Q: The target is RemB, an extracellular matrix regulator from Bacillaceae, or possibly one domain of it: MLIDIGEGIIIRKCDMIFILDKQVYQSSFVYNQHDRELNDILKQTKSVVITNNGVYYSALAPQTIKKRAYGL

The starting binder is an antibody Fv: VH: QVQLVQSGPEVKKPGASVKVSCKASGYSFTKHTISWVRQAPGQGLEWLGWIYAGSGGTNYAQKFQGRVTMTTDTSTSTASMELRSLRSDDTAVYYCARFPSLYDLSPGSSDDAREYPWGQGTLVTVSS VL: DIQMTQSPVSLSASVGDRVTITCRASQSIYIFLNWYQQKPGRAPKLLIYYTFFRATGGPSRFSGRGSETEFSLTISSLQPEDFATYYCQQSGTQRPTFGQGTKLEIK

Structure prediction before any mutation:
Amino acid sequence: MLIDIGEGIIIRKCDMIFILDKQVYQSSFVYNQHDRELNDILKQTKSVVITNNGVYYSALAPQTIKKRAYGL
Amino acid sequence: QVQLVQSGPEVKKPGASVKVSCKASGYSFTKHTISWVRQAPGQGLEWLGWIYAGSGGTNYAQKFQGRVTMTTDTSTSTASMELRSLRSDDTAVYYCARFPSLYDLSPGSSDDAREYPWGQGTLVTVSS
Amino acid sequence: DIQMTQSPVSLSASVGDRVTITCRASQSIYIFLNWYQQKPGRAPKLLIYYTFFRATGGPSRFSGRGSETEFSLTISSLQPEDFATYYCQQSGTQRPTFGQGTKLEIK
């Protein structure tokens, strides 16, 4: 159904593809360390949530989001 | 429409330098990176580095560190790659390209066009 | 740098066949794998990015799957315009690398 990933961001479970730890994201090519706007967003980020509709930055840890999505 | 158009072919001698340019259109140039990739005759693809037009920040492949310089000119939306101390094994087609970025998919992103084209390629021939 | 190994290096197939090309990473790249198609004399064209997402204008017969170190590209029904060389490319580190390519020839 719907999952609250913090900061008023609500996503549908069926749209969720992958949940990344921020540090994994920051080690990848897709991380632009020179982008000031992105790095401001990442200061409070613990998870990068990849969905069919877009990518969201969440202050919740990956395990917290997984627990909300899968009920463990 | 997002497009990348490159400068024409170059013939160089060993030890010289070459500069390949790449003019971008159809998107917010300063919000994205440009990658450079080469392909030697009959060979696969090899990444050289990227430049972020917003700051001029670069990231070079280790193999090319010290020999490559990437720059941008935001007034003309043009990225350039200079390869120095050319050798015969630098003979290749050089491409500029937009690679996929997760930030392009962010809801607050200013770039709604999620196109990742490559330039047409620039043949650089290095021969004595 | 992460080594990307494609299999097979070449193959021949008939129009209408289901074709699968594989790509193995030397270490985990999570889902950060892209697929490109390149025809002779042309620039590569992005088909699939981040394992699952079709690029704009990409035919629906192309699909990707995998994660971590094992990935595949499947063409569900091969068309005459699909003969090309296919490259996988990882973006799971700050220094992307390409597989050696798979040449697909149509009988």

Where do they meet?

A: The antibody surrounds a target loop running from S28 to D35 and reaches the neighbouring helices and strands. I mark its heavy and light chain residues HC and LC, leave target residues unprefixed, and number each chain sequentially. F29 lies among HC W47, HC W50, HC F99 and CDR-L3. CDR-L1 and CDR-L2 cover a hydrophobic surface including I17, F18 and I50, while CDR-H3 extends to L38 and the strand from V55 to Y57. Every structure and binding outcome here is computed, with nothing measured.

Q: The first trial is HC Y103R, in CDR-H3. Where does it stand relative to the starting design?

A: Ahead in predicted binding, so it becomes the reference, the best design so far. The tyrosine rests against L38. Arginine keeps that contact and adds salt bridges to D35 and E37. It probably suits this spot because its long stem can cover the leucine while its positive tip reaches the acids.

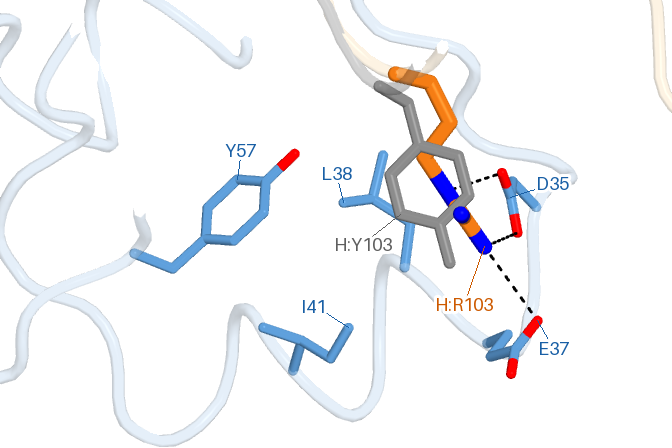
HC Y103R is shown near D35, E37 and L38, with the old side chain gray, the new one orange and target residues blue. Throughout, dashed lines are the polar contacts of just the one model drawn; the description keeps to bonds found in a majority of the models.

Q: How would you characterise the effect of LC Y30S/G92A on binding?

A: Neutral: predicted binding is unaltered, and the reference stays. In CDR-L1, the tyrosine lies against F18, L20 and V24, whereas serine only grazes F18 and L20. In CDR-L3, glycine and alanine alike just brush S27, S28 and F29. The ring seems dispensable, although the paired swaps could mask each other.

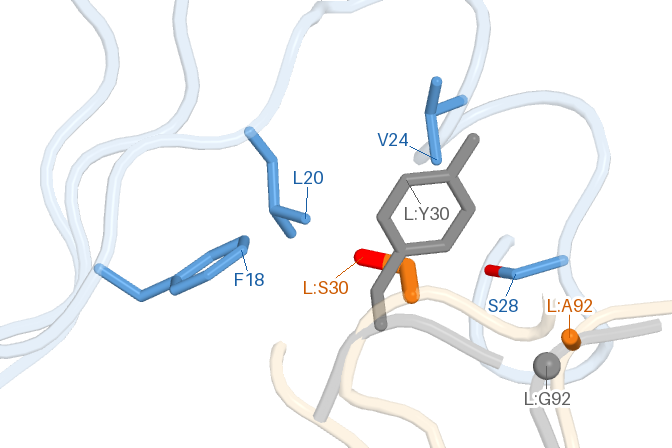
LC Y30S/G92A is shown with target F18, L20, V24 and S28.

Q: Would HC L105P, in CDR-H3, outcompete the reference?

A: Plausibly not; they are modelled as evenly matched, so leucine stays. It touches V55 and shares a backbone hydrogen bond with it. Proline, which lacks a backbone NH, has no lasting contact, and the HC S106 bond to Y57 and HC P107 contact with Y56 also go. The contacts do not explain why this costs so little.

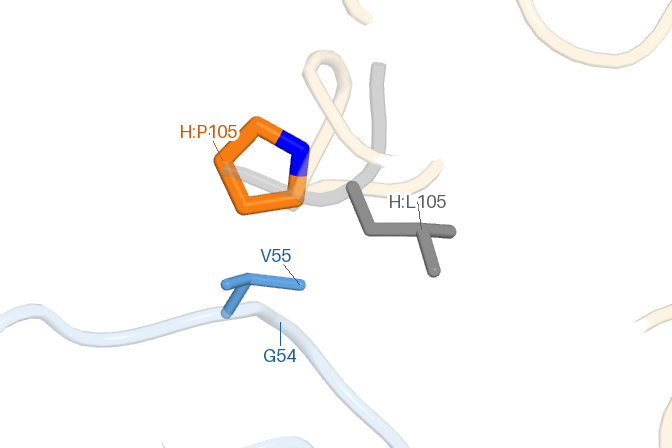
HC L105P is shown beside target G54 and V55.

Q: Where does HC Y52I/LC S91F stand against the reference?

A: Behind it in the predictions, so both swaps are dropped. Isoleucine in CDR-H2 keeps the tyrosine's contacts with N32 and H34. Phenylalanine in CDR-L3 keeps the serine's backbone bond and contact with F29 and adds V30, but HC W50 loses H34. Crowding around the target loop is possible, though neither swap can be blamed alone.

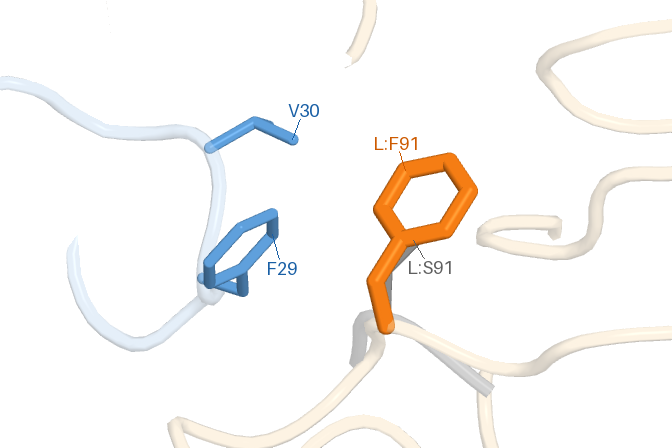
LC S91F is shown with target F29 and V30.

Q: What is the effect of HC G57S, in CDR-H2?

A: Neutral for computed binding, and it is not kept. Glycine skims H34, and serine skims Q33 and H34, so neither really engages the target. HC W50 again loses H34, which suggests that this loss alone is tolerable.

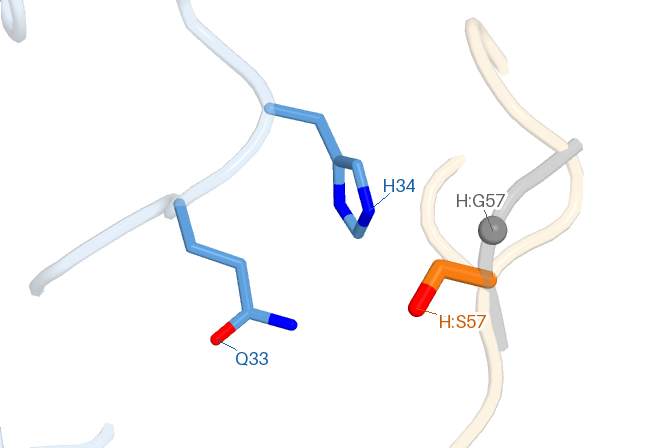
HC G57S is shown near target Q33 and H34.

Q: Would HC R103Y/LC G92A beat the reference to the target?

A: No, it is predicted to lose, so the reference holds. The restored tyrosine touches L38, I41 and Y57 but gives up the salt bridges to D35 and E37. The alanine remains marginal, like the glycine. Elsewhere, LC Q94 gains a hydrogen bond to the Y31 backbone, while HC W50 loses H34 and LC F32 loses V30. Given the first trial, the missing charge pairing is the likeliest cause.

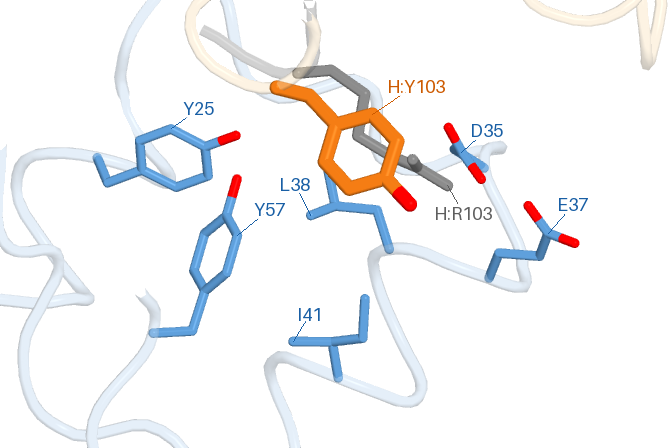
HC R103Y is shown among target D35, E37, L38, I41 and Y57.

Q: Where does LC Y50P, in CDR-L2, place?

A: Level with the reference in predicted binding, and it is set aside. Tyrosine leans on V30, while proline makes no consistent contact. HC L102 and LC F32 also meet V30 in the reference, perhaps making this ring redundant.

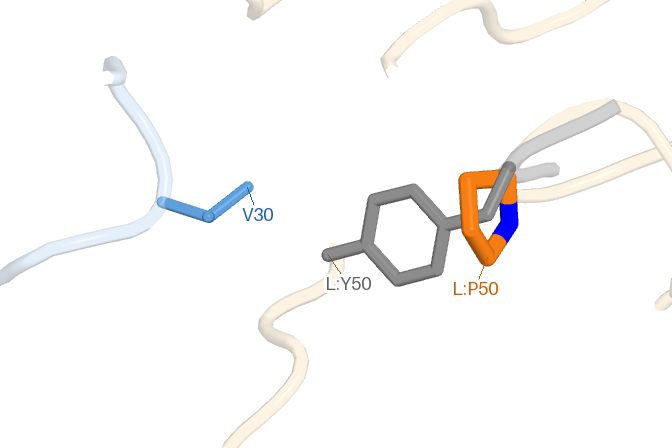
LC Y50P is shown with target V30.

Q: How does LC F52P, in the same loop, affect binding?

A: It is expected to leave binding unaltered, so phenylalanine stays. Proline gives up the ring's contact with I17, and LC F32 shifts from S28 to I50. Either the lost contact matters little or that shift offsets it.

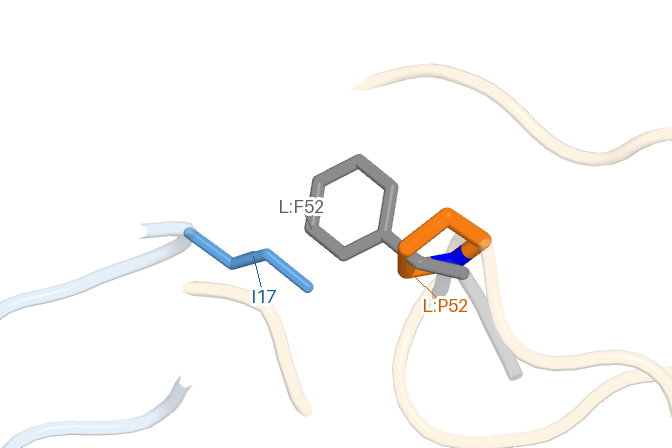
LC F52P is shown beside target I17.

Q: Would the neighbouring swap, LC F53I, outcompete the reference?

A: No, the prediction has it losing, and it is discarded. Phenylalanine spans the strand residues I17 and I50, whereas isoleucine holds neither reliably. LC Y30 also loses L20. Hydrophobicity alone seems insufficient here: the shorter, branched side chain probably lacks the ring's reach.

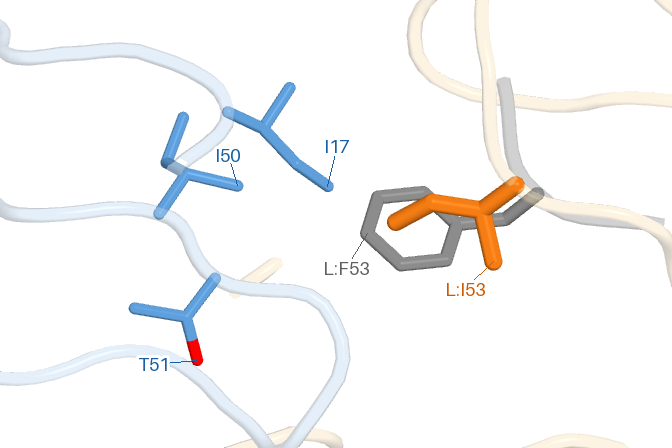
LC F53I is shown with target I17, I50 and T51.

Q: How does HC G57L compare with the reference?

A: Level in modelled binding, so glycine remains. Leucine trades a glancing contact with H34 for one with N32, and both HC W50 and HC Y52 lose H34. Since neither serine nor leucine changes the outcome, this position appears peripheral.

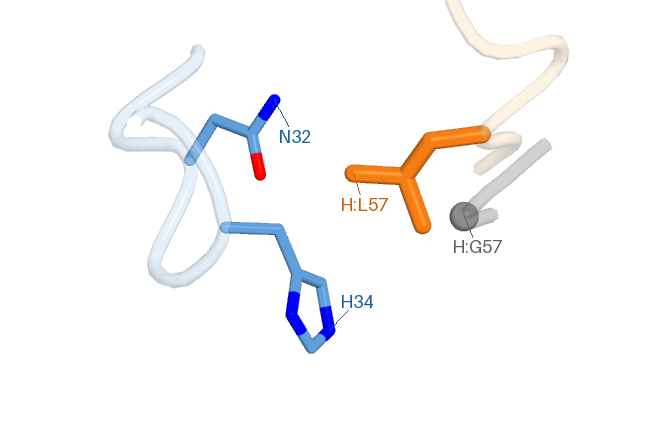
HC G57L is shown near target N32 and H34.

Q: Characterise the effect of LC T93N, in CDR-L3.

A: Neutral by prediction, and it is not carried forward. Threonine and asparagine both bond to F29 backbone to backbone, an interaction that needs no particular side chain. HC W50 loses H34 here too.

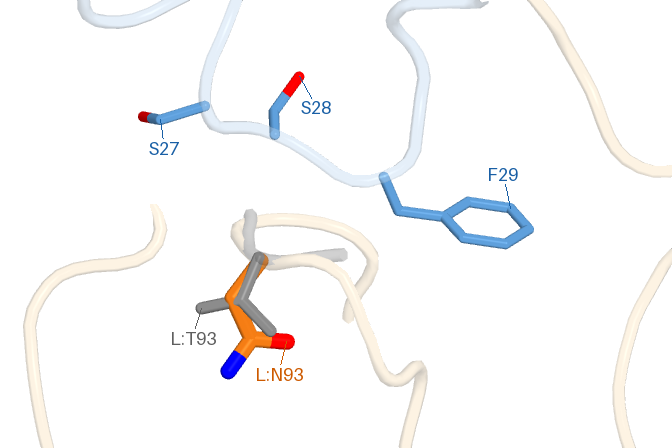
LC T93N is shown along target S27, S28 and F29.

Q: Would HC Y52D/LC P96M win out over the reference?

A: Plausibly not; their computed binding is about equal, and neither swap is kept. Where tyrosine lies against N32 and H34, aspartate hydrogen-bonds to N32 and still touches H34. Methionine in CDR-L3 meets F29 as proline does. Keeping the same partners may be why little changes.

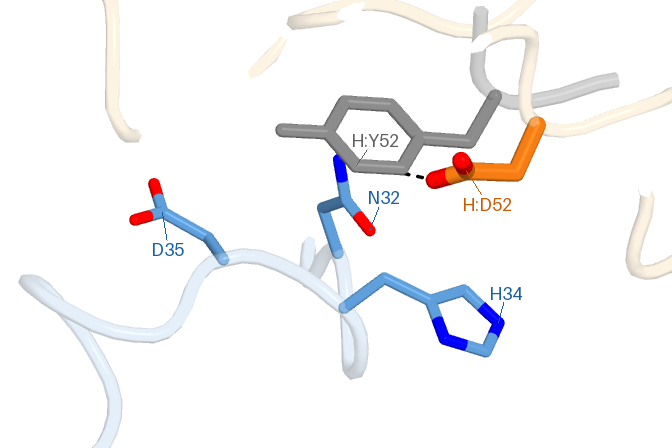
HC Y52D is shown with target N32, H34 and D35.

Q: Where does HC S106E/LC G92A stand?

A: Far ahead in predicted binding, and it becomes the reference. In CDR-H3, glutamate keeps the serine's hydrogen bond to Y57 and also lies against that residue, as its longer chain allows. The alanine still only brushes S27 to F29, while LC Y30 loses L20 and LC F32 loses S28. Glutamate is the tempting explanation, since the earlier pairs containing LC G92A bring no gain. However, neither swap is tried alone, so the credit belongs to the pair.

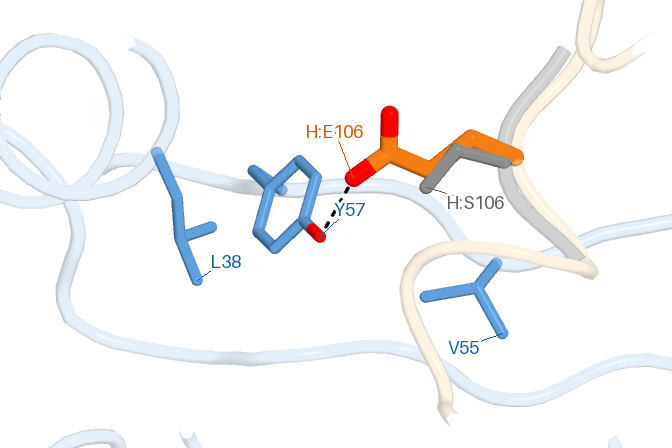
HC S106E is shown with target L38, V55 and Y57.

Q: What effect does LC T93V have?

A: A favourable one: predicted binding improves, and this is the new reference. Valine keeps the threonine's backbone bond to F29 and adds no contact, so the contacts leave the gain unexplained. It has threonine's branched shape with a methyl in place of the hydroxyl. Since polar asparagine is neutral on the earlier reference, lower polarity may help.

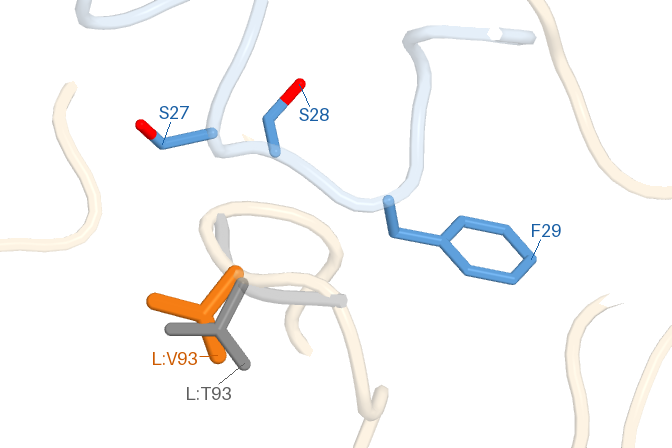
LC T93V is shown along target S27, S28 and F29.

Q: Would HC S101R, in CDR-H3, outcompete that reference?

A: Yes, the prediction suggests it would, and the swap is kept. Serine hardly reaches V30. Arginine lies against it and hydrogen-bonds to the backbone of F29 and Y31. New backbone bonds also join HC L102 to V30 and LC Q94 to S27, and HC W50 gains Q33. A long hydrogen-bond donor suits exposed backbone carbonyls, and it may settle the whole target loop against the antibody.

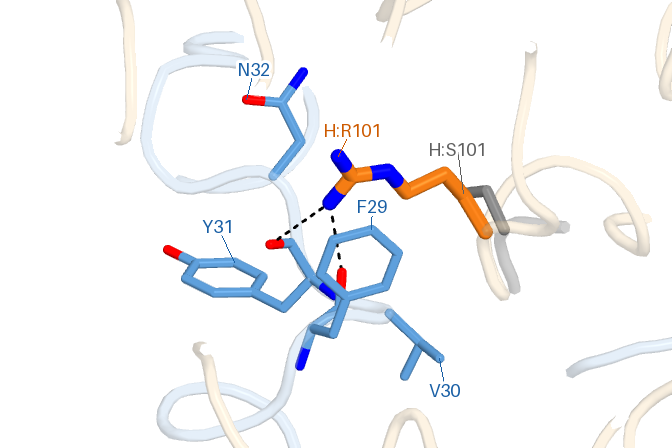
HC S101R is shown with target F29, V30, Y31 and N32.

Q: Which design is best overall?

A: The one carrying HC S101R/Y103R/S106E and LC G92A/T93V. It is predicted to bind far better than the start, and its interface is modelled with confidence. Its sequence is: VH: QVQLVQSGPEVKKPGASVKVSCKASGYSFTKHTISWVRQAPGQGLEWLGWIYAGSGGTNYAQKFQGRVTMTTDTSTSTASMELRSLRSDDTAVYYCARFPRLRDLEPGSSDDAREYPWGQGTLVTVSS VL: DIQMTQSPVSLSASVGDRVTITCRASQSIYIFLNWYQQKPGRAPKLLIYYTFFRATGGPSRFSGRGSETEFSLTISSLQPEDFATYYCQQSAVQRPTFGQGTKLEIK

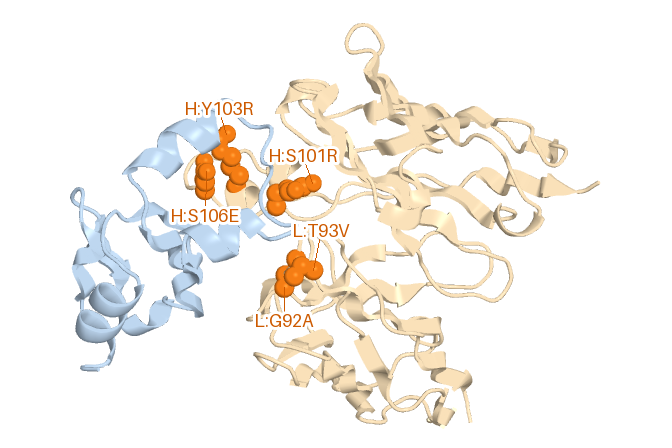
The whole final complex is shown with the target pale blue, the binder pale orange and the side chains that differ from the start as orange spheres.

Q: So what does this target want from a binder?

A: The predictions favour an aromatic pocket around F29, with backbone bonds to it from LC S91 and LC V93, and long polar side chains in CDR-H3. Arginine suits HC 101, where it reaches the target loop's backbone, and HC 103, where it pairs with D35 and E37. Glutamate at HC 106, against Y57, is favoured together with alanine at LC 92. LC 53 does better with a ring spanning I17 and I50, and LC 93 with small, nonpolar valine.

They argue against returning HC 103 to tyrosine, shortening LC F53 to isoleucine, or combining HC Y52I with LC S91F. The swaps at HC 57 bring no predicted gain, and neither do prolines at HC 105, LC 50 or LC 52, which give up those positions' contacts.